The binder covers a largely helical surface of a YbjN domain-containing protein from a Cyclobacteriaceae bacterium, where a nonpolar patch is bordered by charged side chains and a stretch of strand. The binder is a 63-residue minibinder with three helices.

Target sequence: MKVVEIVKAYAESIEAKYSSYDETKAAVIVPIGQHRHQTVLAELRNINGVPYISLTSKISNKEAIKDKDIYERQKNLLFGKLVIEKDYLEIRAYLENTMSHDLIKEVFNEIAAFADIYEKKYTGKDIF

Starting binder sequence: METLREDMRDYFRSIGRDGIVEFLEIMSPRMAKRFLRFLFEAFEDKPEYLEELREIAEILAER

Computed backbone of the complex, before any changes:
Amino acid sequence: MKVVEIVKAYAESIEAKYSSYDETKAAVIVPIGQHRHQTVLAELRNINGVPYISLTSKISNKEAIKDKDIYERQKNLLFGKLVIEKDYLEIRAYLENTMSHDLIKEVFNEIAAFADIYEKKYTGKDIF
Amino acid sequence: METLREDMRDYFRSIGRDGIVEFLEIMSPRMAKRFLRFLFEAFEDKPEYLEELREIAEILAER
């Protein structure tokens, strides 16, 4: 499973722009409509010696949300988790090697949708 | 439940009908149905918004 191939397949299926940074990272700019967009970054990660592809989108600075709000909003996600990494609140999911193209598309859609919904909630802007 | 309701109401008011339709059009059928269900639940007590959501659902059903 290669990062750029996953991103390219999704991006082409929705006629979106994508870019590859290297063999481990690629991003798609998901069109939300009305000149809005949400970036989803795909990364190759190693977890206990096993490679996985993660999909991540930024929501806000980590200070914008309280622990209670993370717990409650976590319940809306089927594939993703709300995580705090460095200075940012993010939504992240890991792809399983058995996932179909249609299911992978659904994961991308969830990440983009809820990242944009929560970004609007916590920032009132479309920054990421 | 009320948290999602507030989030979805704020979101719909922010991006408008046209933004919602454009986004739903790039979603998988399952995700689009799930997203619409969230919107219907968020506005269940607001008849004017339910009428607009029903029209949106009809647009997507023709695809």

All structures and outcomes here come from computation, not from measured binding. Each candidate carries one swap in the binder and is compared with the template, the best design up to that point.

## Candidate 1

With p.Ile26Met, predicted affinity increases sharply, and this candidate becomes the template. Both side chains reach from the binder's second helix to target Ile14 and Pro31, so the local partners do not explain the gain. Elsewhere, binder Asp7, Phe23 and Arg34 gain contact with target Tyr118, Ile117 and Leu78, respectively, while binder Met31 loses target Glu110. Unbranched, flexible methionine may let the helices settle more comfortably.

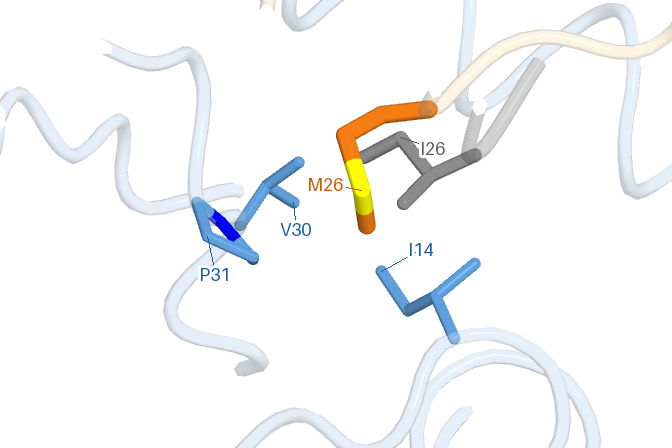
The p.Ile26Met swap beside target Ile14, Val30 and Pro31, with the old side chain gray, the new one orange and target residues blue. Throughout, dashed lines are the polar contacts of just the one model drawn; the description keeps to bonds found in a majority of the models.

## Candidate 2

The p.Ile15Met swap comes out ahead in the prediction and is carried forward. Isoleucine, in the first helix, only grazes target Gln34, Arg36 and Lys120. Methionine rests against all three and Gly33, probably because its longer chain reaches the nonpolar portions of these residues. Binder Met26 also gains contact with target Ala113, although binder Phe23 loses target Ile32.

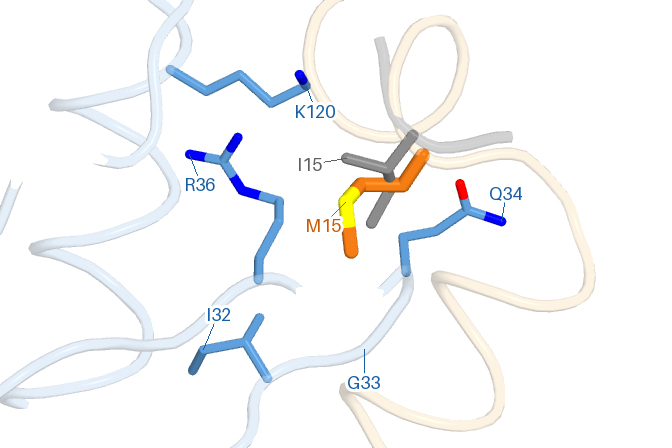
The p.Ile15Met swap with target Ile32, Gly33, Gln34, Arg36 and Lys120.

## Candidate 3

The p.Phe23Thr swap is strongly disfavored by the calculation. Phenylalanine, in the second helix, lies against target Ala113 and Ile117, and its backbone hydrogen-bonds to that of target Ile32. Threonine instead touches Ile32 and bonds to the Gly33 backbone. It appears too small to cover the nonpolar patch, and binder Met8 and Met26 lose their contacts there too.

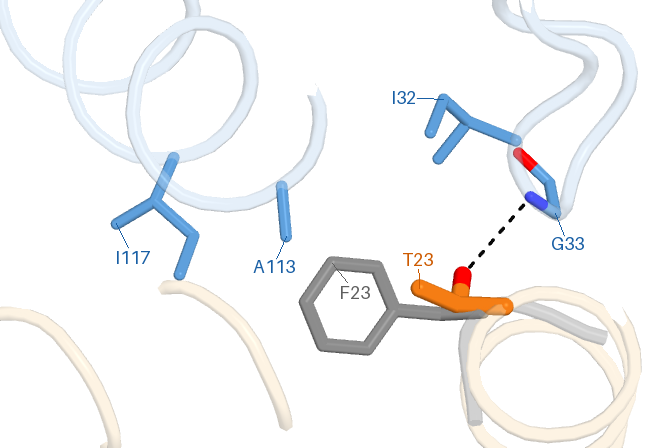
The p.Phe23Thr swap with target Ile32, Gly33, Ala113 and Ile117.

## Candidate 4

Predicted affinity is much lower with p.Phe35Met. From the third helix, the phenylalanine ring spans target Ala113, Phe114 and Ile117, whereas methionine keeps only Phe114. A broad, flat side chain seems to suit this patch better than a narrow one, even when both are nonpolar.

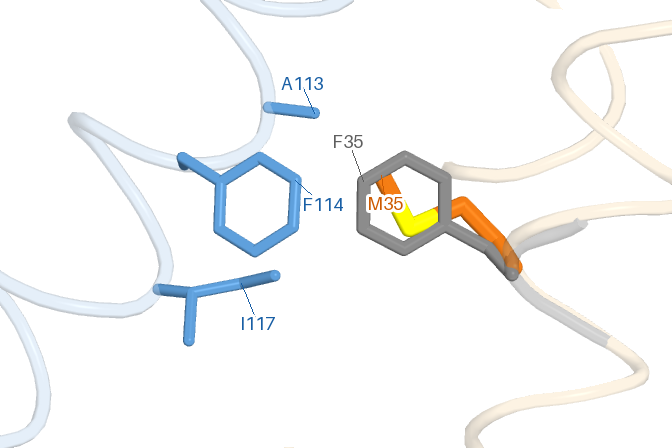
The p.Phe35Met swap with target Ala113, Phe114 and Ile117.

## Candidate 5

The p.Gly19Tyr candidate comes out far behind in the prediction. Glycine, in the second helix, makes only glancing contact with target Ile32 and Gln34. The tyrosine variant cannot be placed reliably on the target, so its contacts are unknown. A bulky ring may not fit where the chains pass so close.

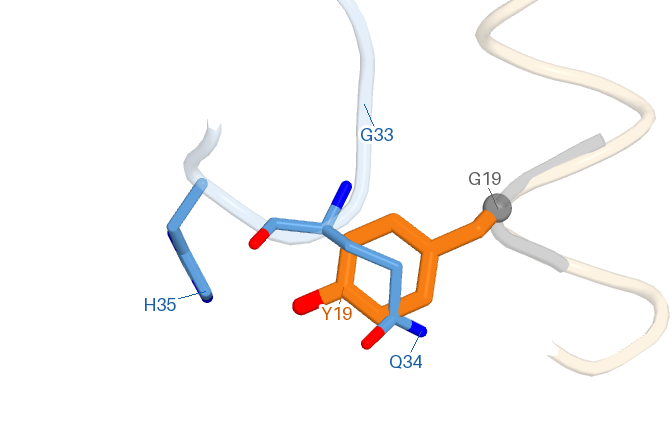
The p.Gly19Tyr variant laid onto the template's pose, with target Gly33, Gln34 and His35.

## Candidate 6

The calculation favors p.Phe12Tyr, which joins the two methionine swaps in the template. Neither ring at this first-helix position has a stable contact with the target, although binder Ser14 regains a hydrogen bond to target Lys120. Any effect of the added hydroxyl is presumably indirect, and the contacts do not establish its cause.

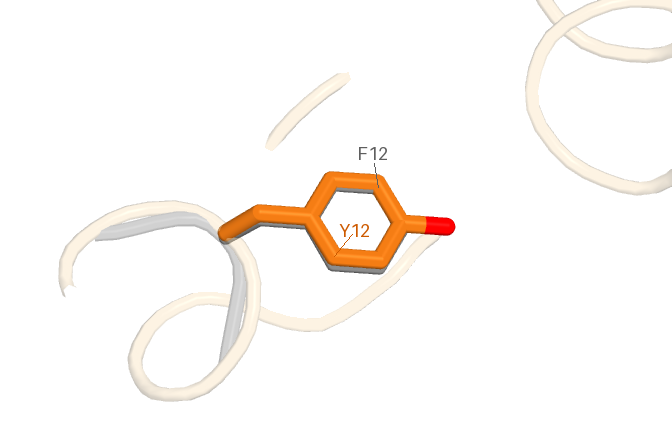
The p.Phe12Tyr swap, with no target residue near enough to be drawn.

## Candidate 7

The reversal p.Met26Ile is predicted to destabilize the complex substantially. Methionine in this template touches target Ala113, while isoleucine touches Ile14 instead. Binder Met8 loses target Ile117, and both the Ser14 hydrogen bond to target Lys120 and the Arg34 salt bridge to target Glu110 disappear. As in candidate 1, methionine seems to allow better seating across the interface.

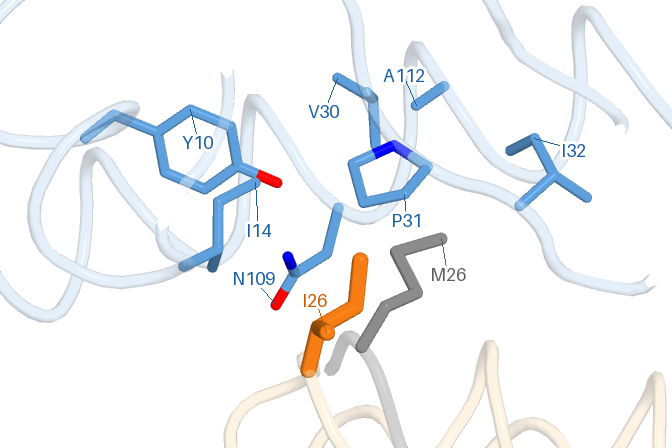
The p.Met26Ile swap with target Tyr10, Ile14, Val30, Pro31, Ile32, Asn109 and Ala112.

## Candidate 8

Predicted affinity decreases steeply with p.Met31Phe. Methionine, in the third helix, runs along target Glu106, Asn109 and Glu110. Phenylalanine gives up Glu106 and reaches Ala113 and Phe114, but binder Met8 loses target Ile117, Met15 loses target Arg36, and Phe23 loses its backbone bond to target Ile32. The rigid ring may gain local contact by unseating other parts of the binder.

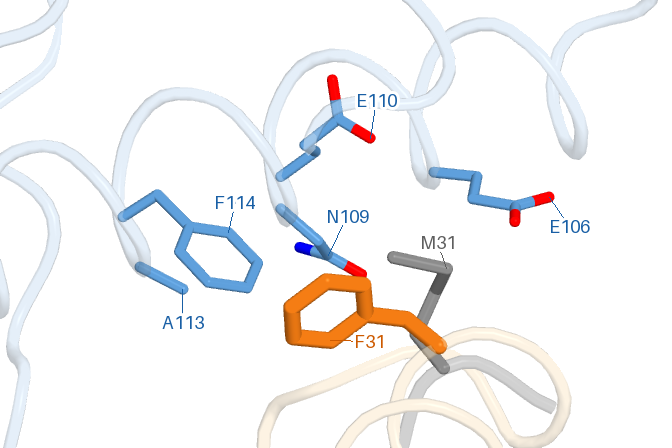
The p.Met31Phe swap with target Glu106, Asn109, Glu110, Ala113 and Phe114.

## Candidate 9

Tested on the template that now includes Tyr12, p.Phe23Thr comes out behind in the prediction. Threonine again bonds to the target Gly33 backbone, while the contacts with Ala113 and Ile117 and the backbone bond to Ile32 are lost. The deficit is smaller than in candidate 3, but a polar bond still seems a poor exchange for the ring's coverage.

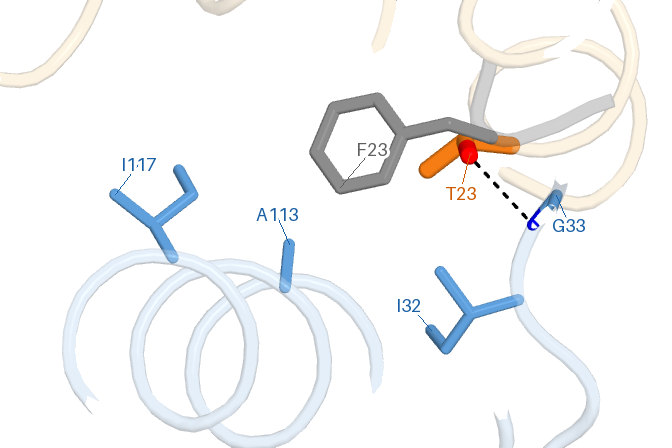
The p.Phe23Thr swap with target Ile32, Gly33, Ala113 and Ile117.

## Candidate 10

For p.Met31Leu, predicted affinity is far lower. Leucine retains target Asn109 but not methionine's contacts with Glu106 and Glu110. Nearby, binder Ser28 loses its backbone hydrogen bond to target Asn109, and binder Arg30 loses its salt bridge to target Glu106. Together with candidate 8, this suggests that the site needs methionine's slender, flexible shape as well as its nonpolar character.

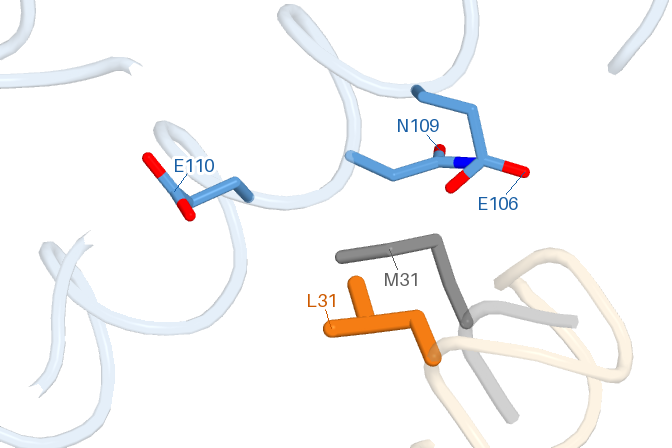
The p.Met31Leu swap with target Glu106, Asn109 and Glu110.

## Candidate 11

The p.Arg30Glu swap is disfavored by the calculation. Arginine, in the third helix, forms a salt bridge with target Glu106, whereas glutamate puts a negative charge beside that same acid. Replacing attraction with repulsion is the likely cause, and binder Ser28 also loses its backbone bond to target Asn109.

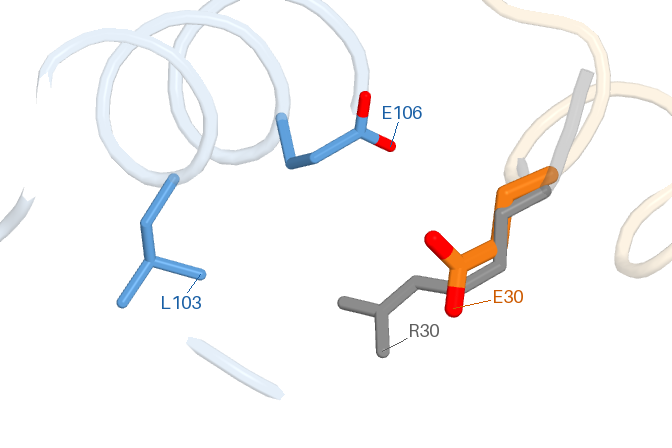
The p.Arg30Glu swap with target Leu103 and Glu106.

## Candidate 12

On the Tyr12 template, p.Phe35Met lowers predicted affinity, though less than in candidate 4. Methionine again holds target Phe114 while releasing Ala113 and Ile117. New contacts from binder Met26 to target Val30 and from binder Arg30 to target Glu106 apparently cannot make up for the missing ring.

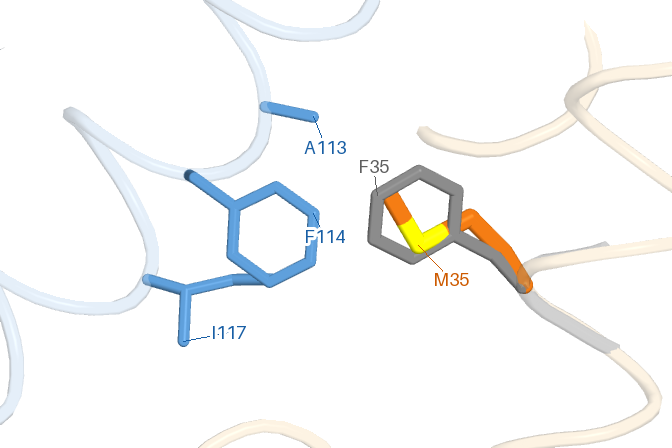
The p.Phe35Met swap with target Ala113, Phe114 and Ile117.

## Candidate 13

The p.Phe23Ile swap is predicted to destabilize the complex severely. The modelled binding position is too uncertain to show what becomes of phenylalanine's contacts with target Ile32, Ala113 and Ile117. Isoleucine is nonpolar but, like threonine, is smaller and branches next to the backbone, which suggests that the ring's size and shape matter.

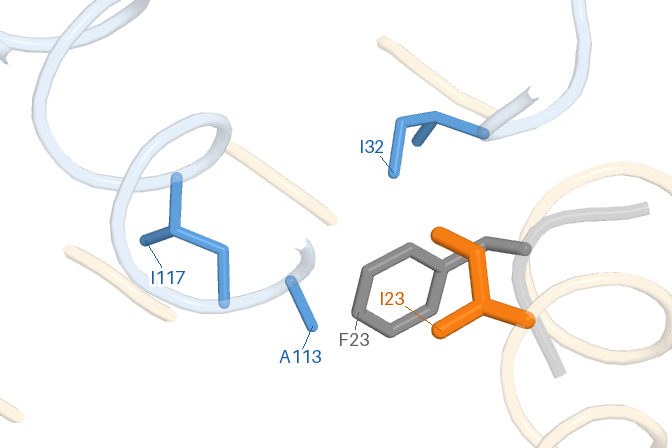
The p.Phe23Ile swap with target Ile32, Ala113 and Ile117.

## Candidate 14

Predicted affinity is essentially unchanged by p.Glu22Gln, and the template stays as it is. Both second-helix side chains lie against target Gly33 and hydrogen-bond to the Gln34 backbone. An amide can accept such a bond as a carboxylate does, so the negative charge appears dispensable.

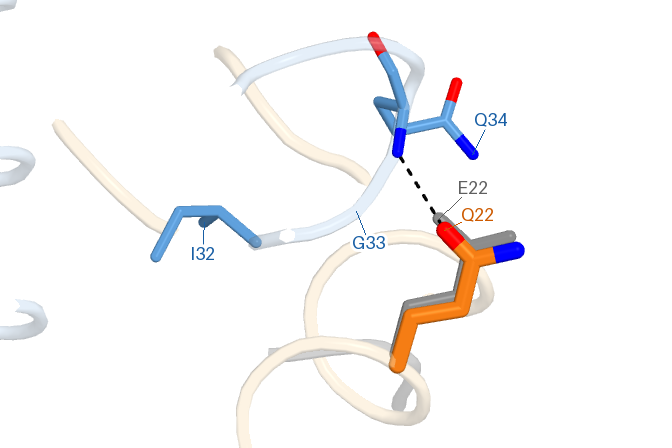
The p.Glu22Gln swap with target Ile32, Gly33 and Gln34.

## Candidate 15

With p.Leu4Ala, the candidate falls far behind in the prediction. Leucine, near the start of the first helix, sits against target Asn76, and the alanine variant yields no dependable arrangement of the complex. Shortening the side chain may remove support from this end of the interface or from the binder's own fold.

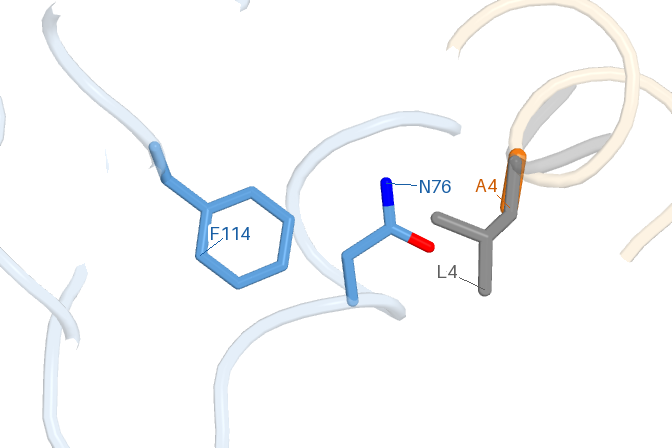
The p.Leu4Ala swap with target Asn76 and Phe114.

## Candidate 16

The calculation strongly disfavors p.Leu4Thr. Threonine keeps leucine's contact with target Asn76 and adds a hydrogen bond to it, while binder Thr3 and Phe23 gain contact with target Arg73 and Ile32, respectively. These contacts do not explain the decline. Considered alongside alanine, the result suggests a need for leucine's nonpolar bulk.

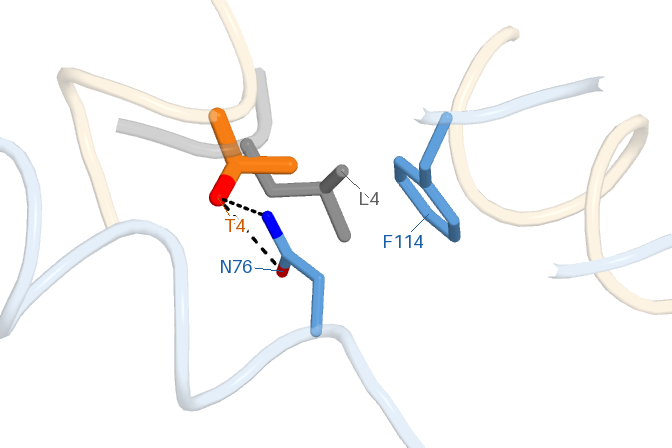
The p.Leu4Thr swap with target Asn76 and Phe114.

## The resulting design and its interface

The best design is candidate 6, which carries p.Phe12Tyr + p.Ile15Met + p.Ile26Met. Its predicted affinity is much higher than that of the starting binder, and its interface is modelled with confidence.

Final binder sequence: METLREDMRDYYRSMGRDGIVEFLEMMSPRMAKRFLRFLFEAFEDKPEYLEELREIAEILAER

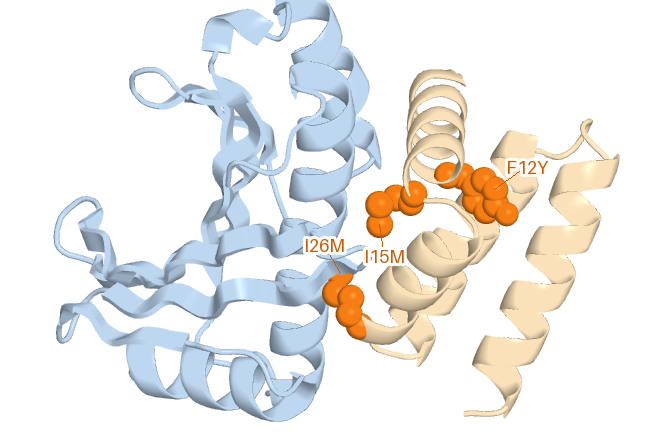
The final complex, with the target pale blue, the binder pale orange and side chains that differ from the start as orange spheres.

The predictions favor covering the target's nonpolar patch of Ala113, Phe114 and Ile117 with broad rings at binder positions 23 and 35. Around these, they favor flexible methionines: position 15 toward target Gly33, Gln34 and Arg36, position 26 toward Ala113, and position 31 along Glu106, Asn109 and Glu110. Leucine is preferred at binder position 4, glycine at 19 and, for unclear reasons, tyrosine at 12.

At the rim, the calculation favors a positive charge at binder position 30 opposite target Glu106, while position 22 accepts either glutamate or glutamine. The model also pairs binder Arg34 with target Glu110, Asp7 with Arg73 and Lys121, Asp10 with Lys121, and Tyr11 with Asp116, although no swap tests these positions.

The predictions disfavor smaller side chains at binder positions 4, 23 and 35, branched or aromatic replacements at 31, isoleucine at 26, bulk at 19 and an acid facing target Glu106. They favor side chains whose shape keeps the whole interface seated over those that merely add a local contact.